# An antibody Fv against a toxin-antitoxin system toxin

The target is the toxin component of a toxin-antitoxin system: MDVSEALARLKFLMSHGQFQIVQRRSRMAMPVPVSLAKELVRQLTIKDFVKRERNRNNPLQFVWIFKTTDGQTYYIKFLFTEDYKKVIFISFHVDY

The starting binder is an antibody Fv: VH: QVQLVQSGAEVKKPGASVKVSCKASGYTFTLAAINWMRQAPGQGLEWMGLIYPNSGKTKYADKFQGRVTFTLDTSISTAYMELSRLRSDDTAVYYCARDEDGYPFFAYWGQGTLVTVSS VL: DVVMTQSPLSLPVTLGQPASISCRSSQSLQVYKGNNLLHWYLQKPGQSPQLLIYKASTRASGVPDRFSGSGSGTDFTLKISRVEAEDVGVYYCMQELKSPYTFGQGTKLEIK

The predicted pose of the binder on its target:
Amino acid sequence: MDVSEALARLKFLMSHGQFQIVQRRSRMAMPVPVSLAKELVRQLTIKDFVKRERNRNNPLQFVWIFKTTDGQTYYIKFLFTEDYKKVIFISFHVDY
Amino acid sequence: QVQLVQSGAEVKKPGASVKVSCKASGYTFTLAAINWMRQAPGQGLEWMGLIYPNSGKTKYADKFQGRVTFTLDTSISTAYMELSRLRSDDTAVYYCARDEDGYPFFAYWGQGTLVTVSS
Amino acid sequence: DVVMTQSPLSLPVTLGQPASISCRSSQSLQVYKGNNLLHWYLQKPGQSPQLLIYKASTRASGVPDRFSGSGSGTDFTLKISRVEAEDVGVYYCMQELKSPYTFGQGTKLEIK
């Protein structure tokens, strides 16, 4: 899956409600509201692609990293389920 | 050391099929996609498609859709490319190459397999 | 499809002189912080292609520092500061923005 395919799939799944935002216990920061997350995903372009890397817990799976700015810079890290029918946001927060 | 070793040269008639093998060593076979390229004599490089060894999922360039099939034998770390209904303009050197961390830039290529299609 | 256009297609160079190869894409290849999804290969006579530069400017392992890549967006350049006899071959740029992954036509570098 190249970056163009990943971005299109992300937007499709997000717009169809097929997503989950994981809250990390080790962070005290407030999570991004779903309405903001949807807007930030909608505005993503290829220029926002940072990298993909292997998921350390499952090295057959790739994690996708994007950053975008809307007043603040947001760090967005996600993976697709194996069937590509759902996106799981591992990280979705303001980037320092 | 990462190595990709391809099967030997083949001579085919128009309408036949050819199956080229690509045996991988020196890395975990399921962690990198195998891409297939070809190069007609005196011509440039052309991407044919790829296969993901972890899922078996394939992507074919539209030009080859319906004529090319990529397969695997993970027990021997080997990828295969089969091209059917061969034409004289399919005469080329066929290469396999491994992606790098899921990025389609190719640090490791097979030695190439010449396929000659002549009547 | 993303079209990759190289110039020149033939590049005769005097040994020890600099060389420059241009690559243009029909779409921007730029990603975050100015990184670009553009790669360069050298195919020496009778050999498989070898990776020279990836992501526009990063030299692959074992590639001499006389090779450098630059450019952004749609315009990219491969430079050789001092051409050596071993640099003879055909140079290709390639894009990874979207499939089909496409190569430039190639630039044949020869010692004149």

Numbering runs sequentially along each chain shown. Binder residues are labelled heavy-chain or light-chain, and all others belong to the target. Nothing here is measured: every structure and every effect on binding is predicted.

The site joins the target's N-terminus, M1 to E5, with a stretch running from helical I46, K47 and D48 through F49 into a strand carrying V50, R52 and R54. Loop residues P59 and L60 add a nonpolar patch. Broadly, the heavy chain faces the arginines and that patch, the light chain faces I46 to V50, and both reach the N-terminus. Each variant is built on the best design so far, called the parent, and compared with it.

## The arginine strand and the N-terminus

For the heavy-chain D99E variant, predicted affinity falls relative to the parent. This CDR-H3 aspartate has no stable contact with the target, yet with glutamate the complex cannot be modelled reliably. The contacts do not explain the loss, though the extra methylene may disturb the loop's own structure.

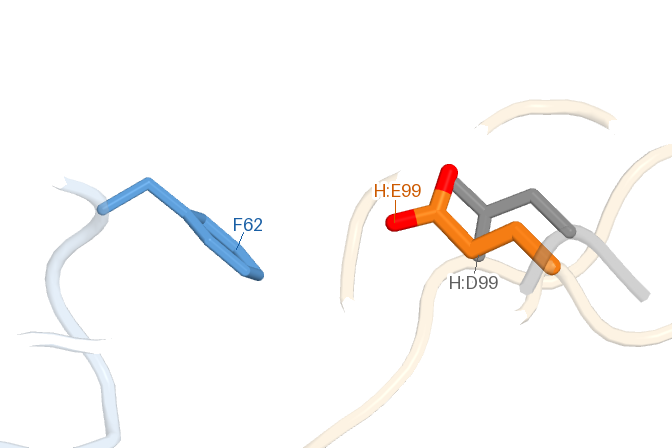
Heavy-chain D99E, with the old side chain in gray, the new one in orange and target F62 in blue. Each close-up shows one of several predicted models, with close polar atoms joined by dashes; the text goes by what most predictions agree on, which may be fewer bonds.

With heavy-chain L31G installed, the Fv is expected to be a far inferior binder. The CDR-H1 leucine rests against R54 and P59 while its backbone hydrogen-bonds to R54. Glycine removes the nonpolar side chain and loosens the backbone, either of which could explain why no dependable binding mode emerges.

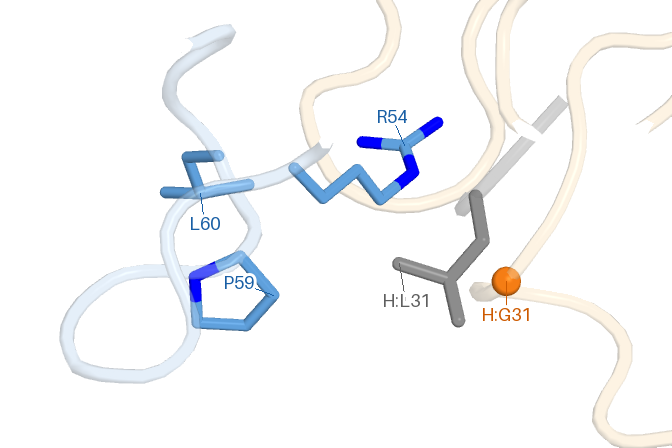
Heavy-chain L31G beside target R54, P59 and L60.

Heavy-chain D101Q together with light-chain L97A is predicted to be strongly affinity-reducing. In the parent, the CDR-H3 aspartate forms a salt bridge with R54, while the CDR-L3 leucine lies against I46 and makes a backbone hydrogen bond to S4. The variant gives up both a charge and hydrophobic bulk, and its placement is uncertain. The loss cannot be apportioned between the changes.

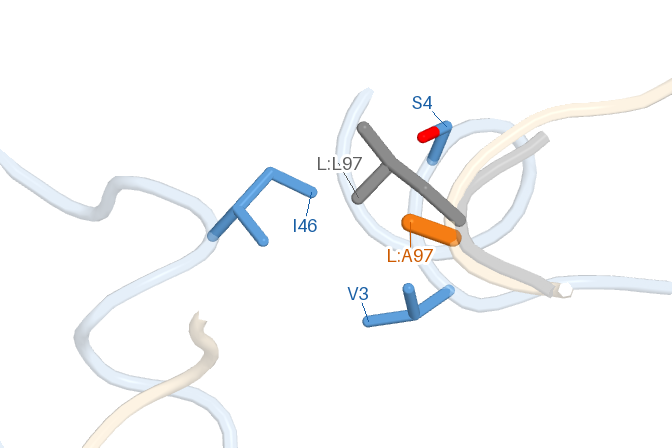
Light-chain L97A, overlaid on the parent's pose, with target V3, S4 and I46.

After heavy-chain L31I, modelled binding deteriorates. Isoleucine matches leucine in size but branches closer to the backbone, and the model no longer settles on a clear pose. The penalty is smaller than with glycine, suggesting that both bulk and shape matter next to R54 and P59.

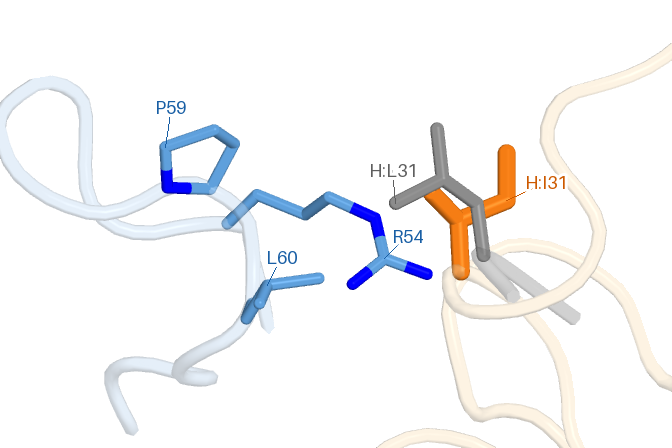
Heavy-chain L31I beside target R54, P59 and L60.

For the heavy-chain Y52V variant, computed affinity falls steeply. The CDR-H2 tyrosine hydrogen-bonds to the backbone of M1. Valine has neither its reach nor its hydroxyl, a plausible reason why the variant finds no convincing fit. The starting design remains the parent.

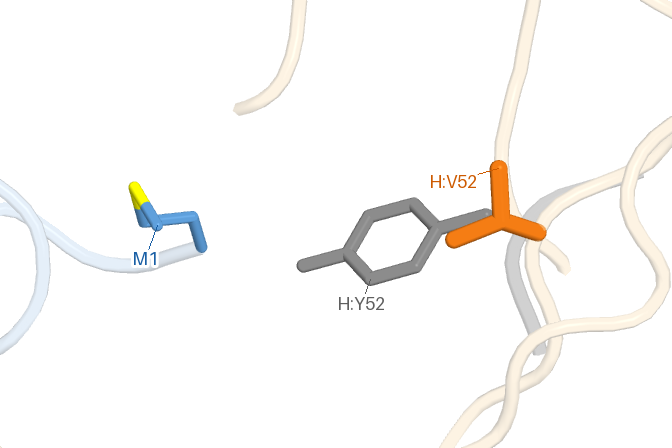
Heavy-chain Y52V, overlaid on the parent's pose, with target M1.

## CDR-L1 and the helix

With light-chain Q30D and V31A installed, the Fv is expected to be a superior binder. The old glutamine only grazes I46 and K47, whereas the aspartate settles against K47, where a negative charge should be welcome, although no salt bridge is seen. The alanine keeps valine's contact with F49 but gives up I46.

Elsewhere, light-chain L37 now meets F49, and heavy-chain N54 loses its hydrogen bond to the L60 backbone. Neither change can be credited alone, and both carry forward in the new parent.

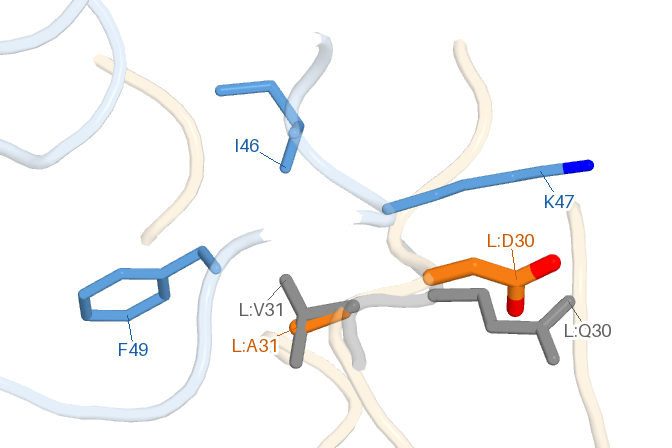
Light-chain Q30D and V31A with target I46, K47 and F49.

## The heavy chain near target R54 and L60

Heavy-chain D101W is predicted to be strongly affinity-reducing. Tryptophan cannot replace the salt bridge to R54, and the variant has no trustworthy pose. This single change shows that the position matters in its own right, though the cause could be lost charge, added bulk or both.

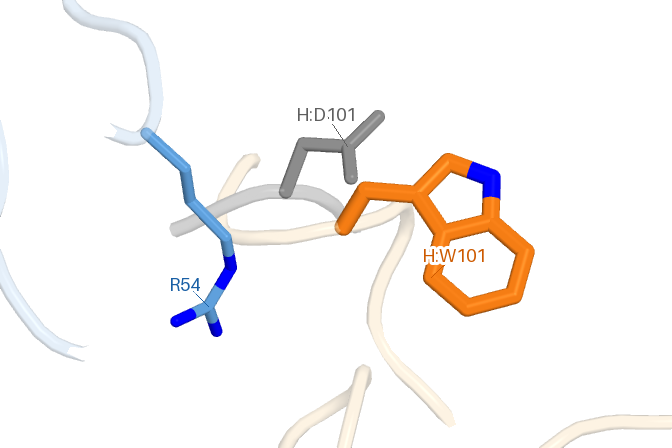
Heavy-chain D101W beside target R54.

After heavy-chain T30L, modelled binding improves, and this variant becomes the parent. Threonine and leucine both merely brush L60 from CDR-H1, so the contacts give no clear reason. A more hydrophobic side chain may simply suit the edge of this nonpolar patch.

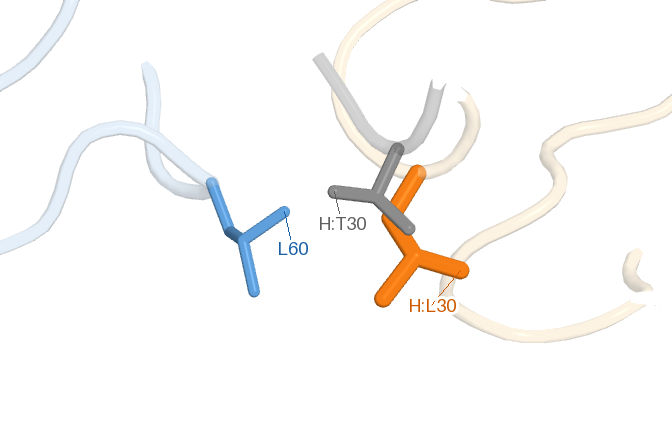
Heavy-chain T30L near target L60.

## The light-chain tyrosines and CDR-H3

For the light-chain Y101L variant, predicted affinity falls sharply. In the parent, this CDR-L3 tyrosine both lies against D2 and hydrogen-bonds to it, while leucine makes no lasting target contact. Light-chain S99 gains a hydrogen bond to D2, but the salt bridge from light-chain E96 to R52 disappears. The tyrosine may therefore help organize its neighbours as well as hold D2.

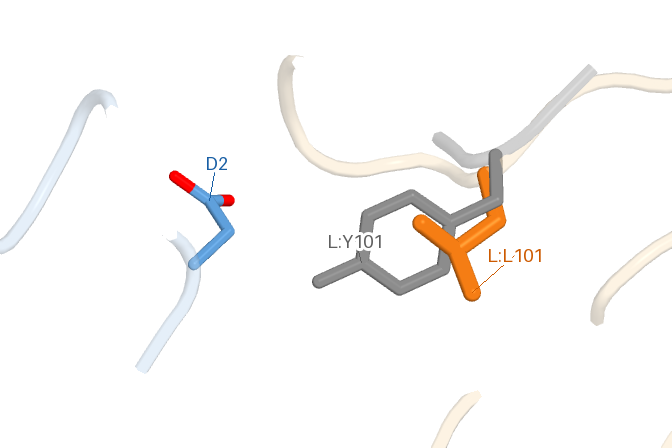
Light-chain Y101L beside target D2.

With heavy-chain D101L and light-chain Y32S installed, the Fv is expected to be a much poorer binder. Leucine cannot pair with the charge of R54. Serine lacks the ring that CDR-L1 lays against D48, V50 and K67, which may also steady that residue's backbone hydrogen bonds to the K47 and F49 backbones. The resulting pose is unreliable, and the two effects cannot be separated.

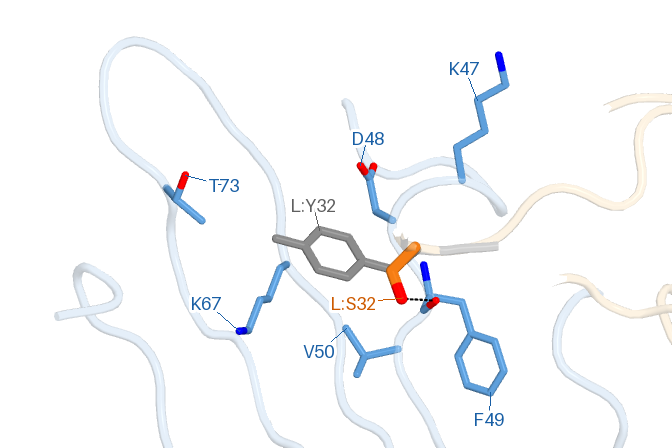
Light-chain Y32S with target K47, D48, F49, V50 and K67.

Heavy-chain P104E is computed to reduce affinity greatly. The proline makes only glancing contact with R52, and although glutamate could in principle pair with arginine, no well-defined complex results. Proline's contribution is perhaps conformational, restraining CDR-H3 so that the preceding residues can engage R52.

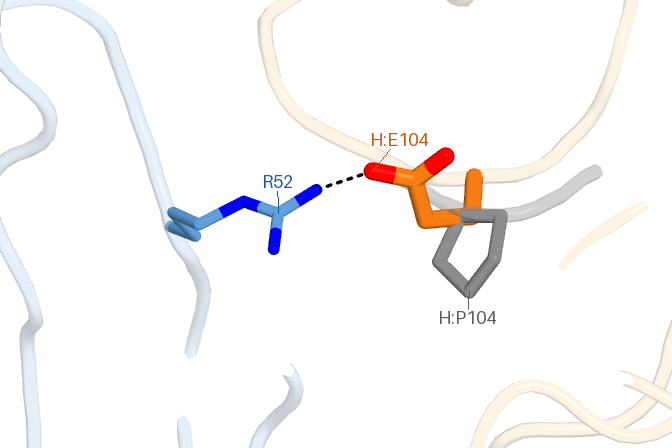
Heavy-chain P104E near target R52.

## The heavy-chain loops along target R52 to L60

After heavy-chain N54I, predicted binding deteriorates severely. The CDR-H2 asparagine touches L60, and isoleucine extends that packing to P59. However, heavy-chain L31 loses contact with L60, heavy-chain D101 loses its salt bridge to R54, and light-chain Y101 loses its hydrogen bond to D2, though light-chain S99 gains one there. The added local packing seems to come at the cost of the wider fit.

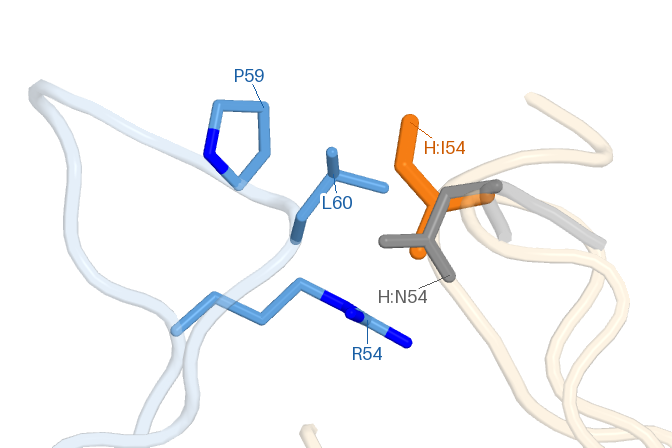
Heavy-chain N54I with target R54, P59 and L60, the parent overlaid on the variant's pose.

For the heavy-chain G102K variant, computed affinity falls far below the parent's. This CDR-H3 glycine hydrogen-bonds to R52 through its backbone, and with lysine the Fv cannot be placed with any certainty. A side chain may crowd this close approach, and a positive charge beside arginine could add repulsion.

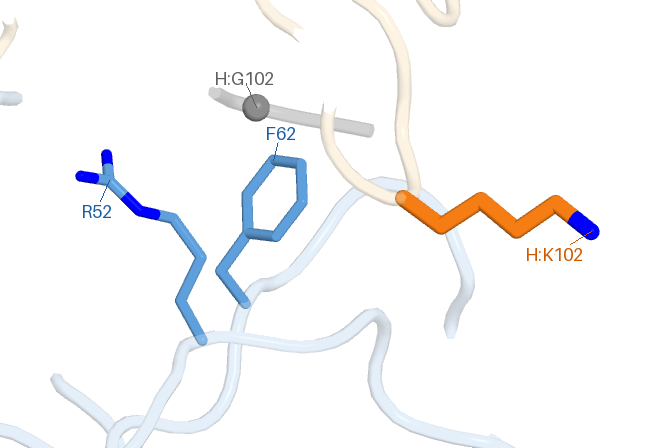
Heavy-chain G102K, overlaid on the parent's pose, with target R52 and F62.

With heavy-chain A32Y installed, the Fv is expected to be a better binder, and the change is kept. The CDR-H1 alanine has no persistent target contact, while tyrosine just reaches R54. Aromatic rings often sit well beside arginine, but so light a touch explains little. The ring might instead support the surrounding loops.

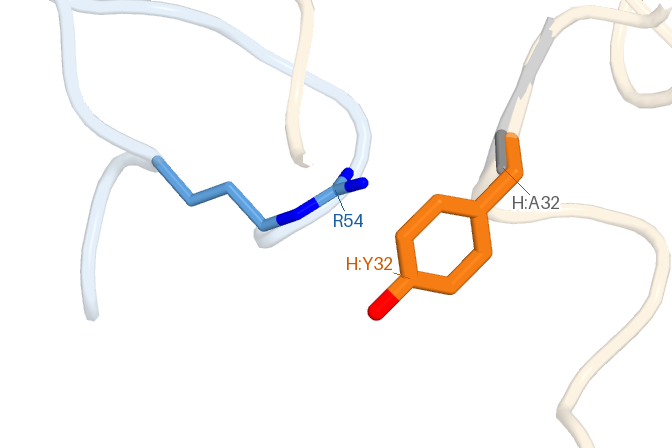
Heavy-chain A32Y near target R54.

Heavy-chain L31Y combined with heavy-chain G102D is predicted to be strongly affinity-reducing. The tyrosine preserves leucine's backbone hydrogen bond to R54 and its packing against P59 and L60. The aspartate only skims R52, without glycine's backbone hydrogen bond.

Contacts around R52 are rearranged. It gains a salt bridge to heavy-chain D99 and a hydrogen bond to the backbone of heavy-chain E100, but loses its salt bridge to light-chain E96 and both its packing and hydrogen bond with heavy-chain Y103. Light-chain K98 also picks up contact with S4. This pattern, together with the lysine variant, casts suspicion on replacing the glycine, although neither change is tested alone.

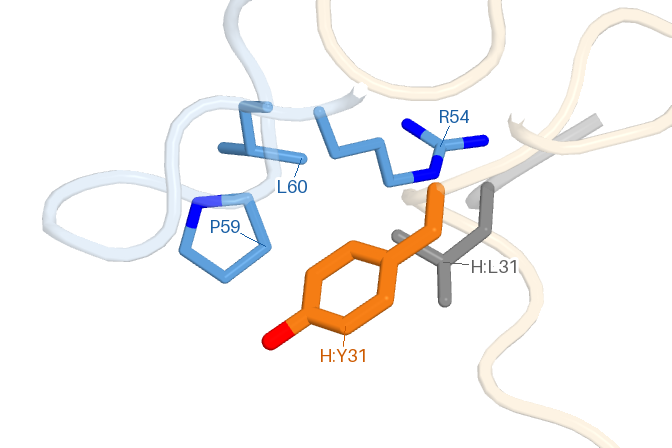
Heavy-chain L31Y beside target R54, P59 and L60.

## The whole interface

The best design carries light-chain Q30D and V31A with heavy-chain T30L and A32Y, and is predicted to bind far better than the start.

Its sequence is: VH: QVQLVQSGAEVKKPGASVKVSCKASGYTFLLYAINWMRQAPGQGLEWMGLIYPNSGKTKYADKFQGRVTFTLDTSISTAYMELSRLRSDDTAVYYCARDEDGYPFFAYWGQGTLVTVSS VL: DVVMTQSPLSLPVTLGQPASISCRSSQSLDAYKGNNLLHWYLQKPGQSPQLLIYKASTRASGVPDRFSGSGSGTDFTLKISRVEAEDVGVYYCMQELKSPYTFGQGTKLEIK

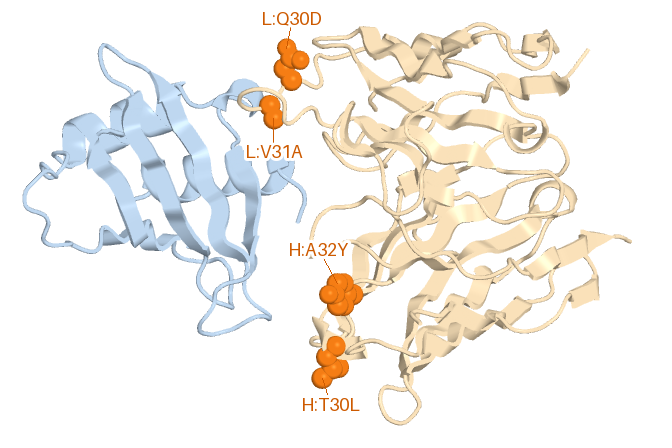
The final complex, with the target in pale blue, the binder in pale orange and the side chains that differ from the start as orange spheres.

The predictions favor a binder that meets both target arginines with acidic side chains and backbone hydrogen bonds. At R54, that means heavy-chain D101 and heavy-chain L31, whose leucine also covers P59 and L60. At R52, it means light-chain E96 and a CDR-H3 presenting heavy-chain G102, Y103 and P104: a glycine, an aromatic ring and a proline.

At the N-terminus, they favor tyrosines, with heavy-chain Y52 hydrogen-bonding to M1 and light-chain Y101 to D2. The best model also pairs heavy-chain K59 with D2 and E5, sets hydrophobic light-chain L97 against I46, and lays aromatic light-chain Y32 across D48, V50 and K67, though none of these three is varied alone.

The predicted gains lie in the first CDR of each chain: an acidic and a small residue together at light-chain 30 and 31, leucine at heavy-chain 30 and tyrosine at heavy-chain 32. The predictions disfavor lengthening heavy-chain D99, replacing the acid at heavy-chain 101, adding a charged side chain at heavy-chain 102 or 104, and putting isoleucine at heavy-chain 31 or 54. An extra contact is not expected to help if it costs the existing hold on R52 or R54.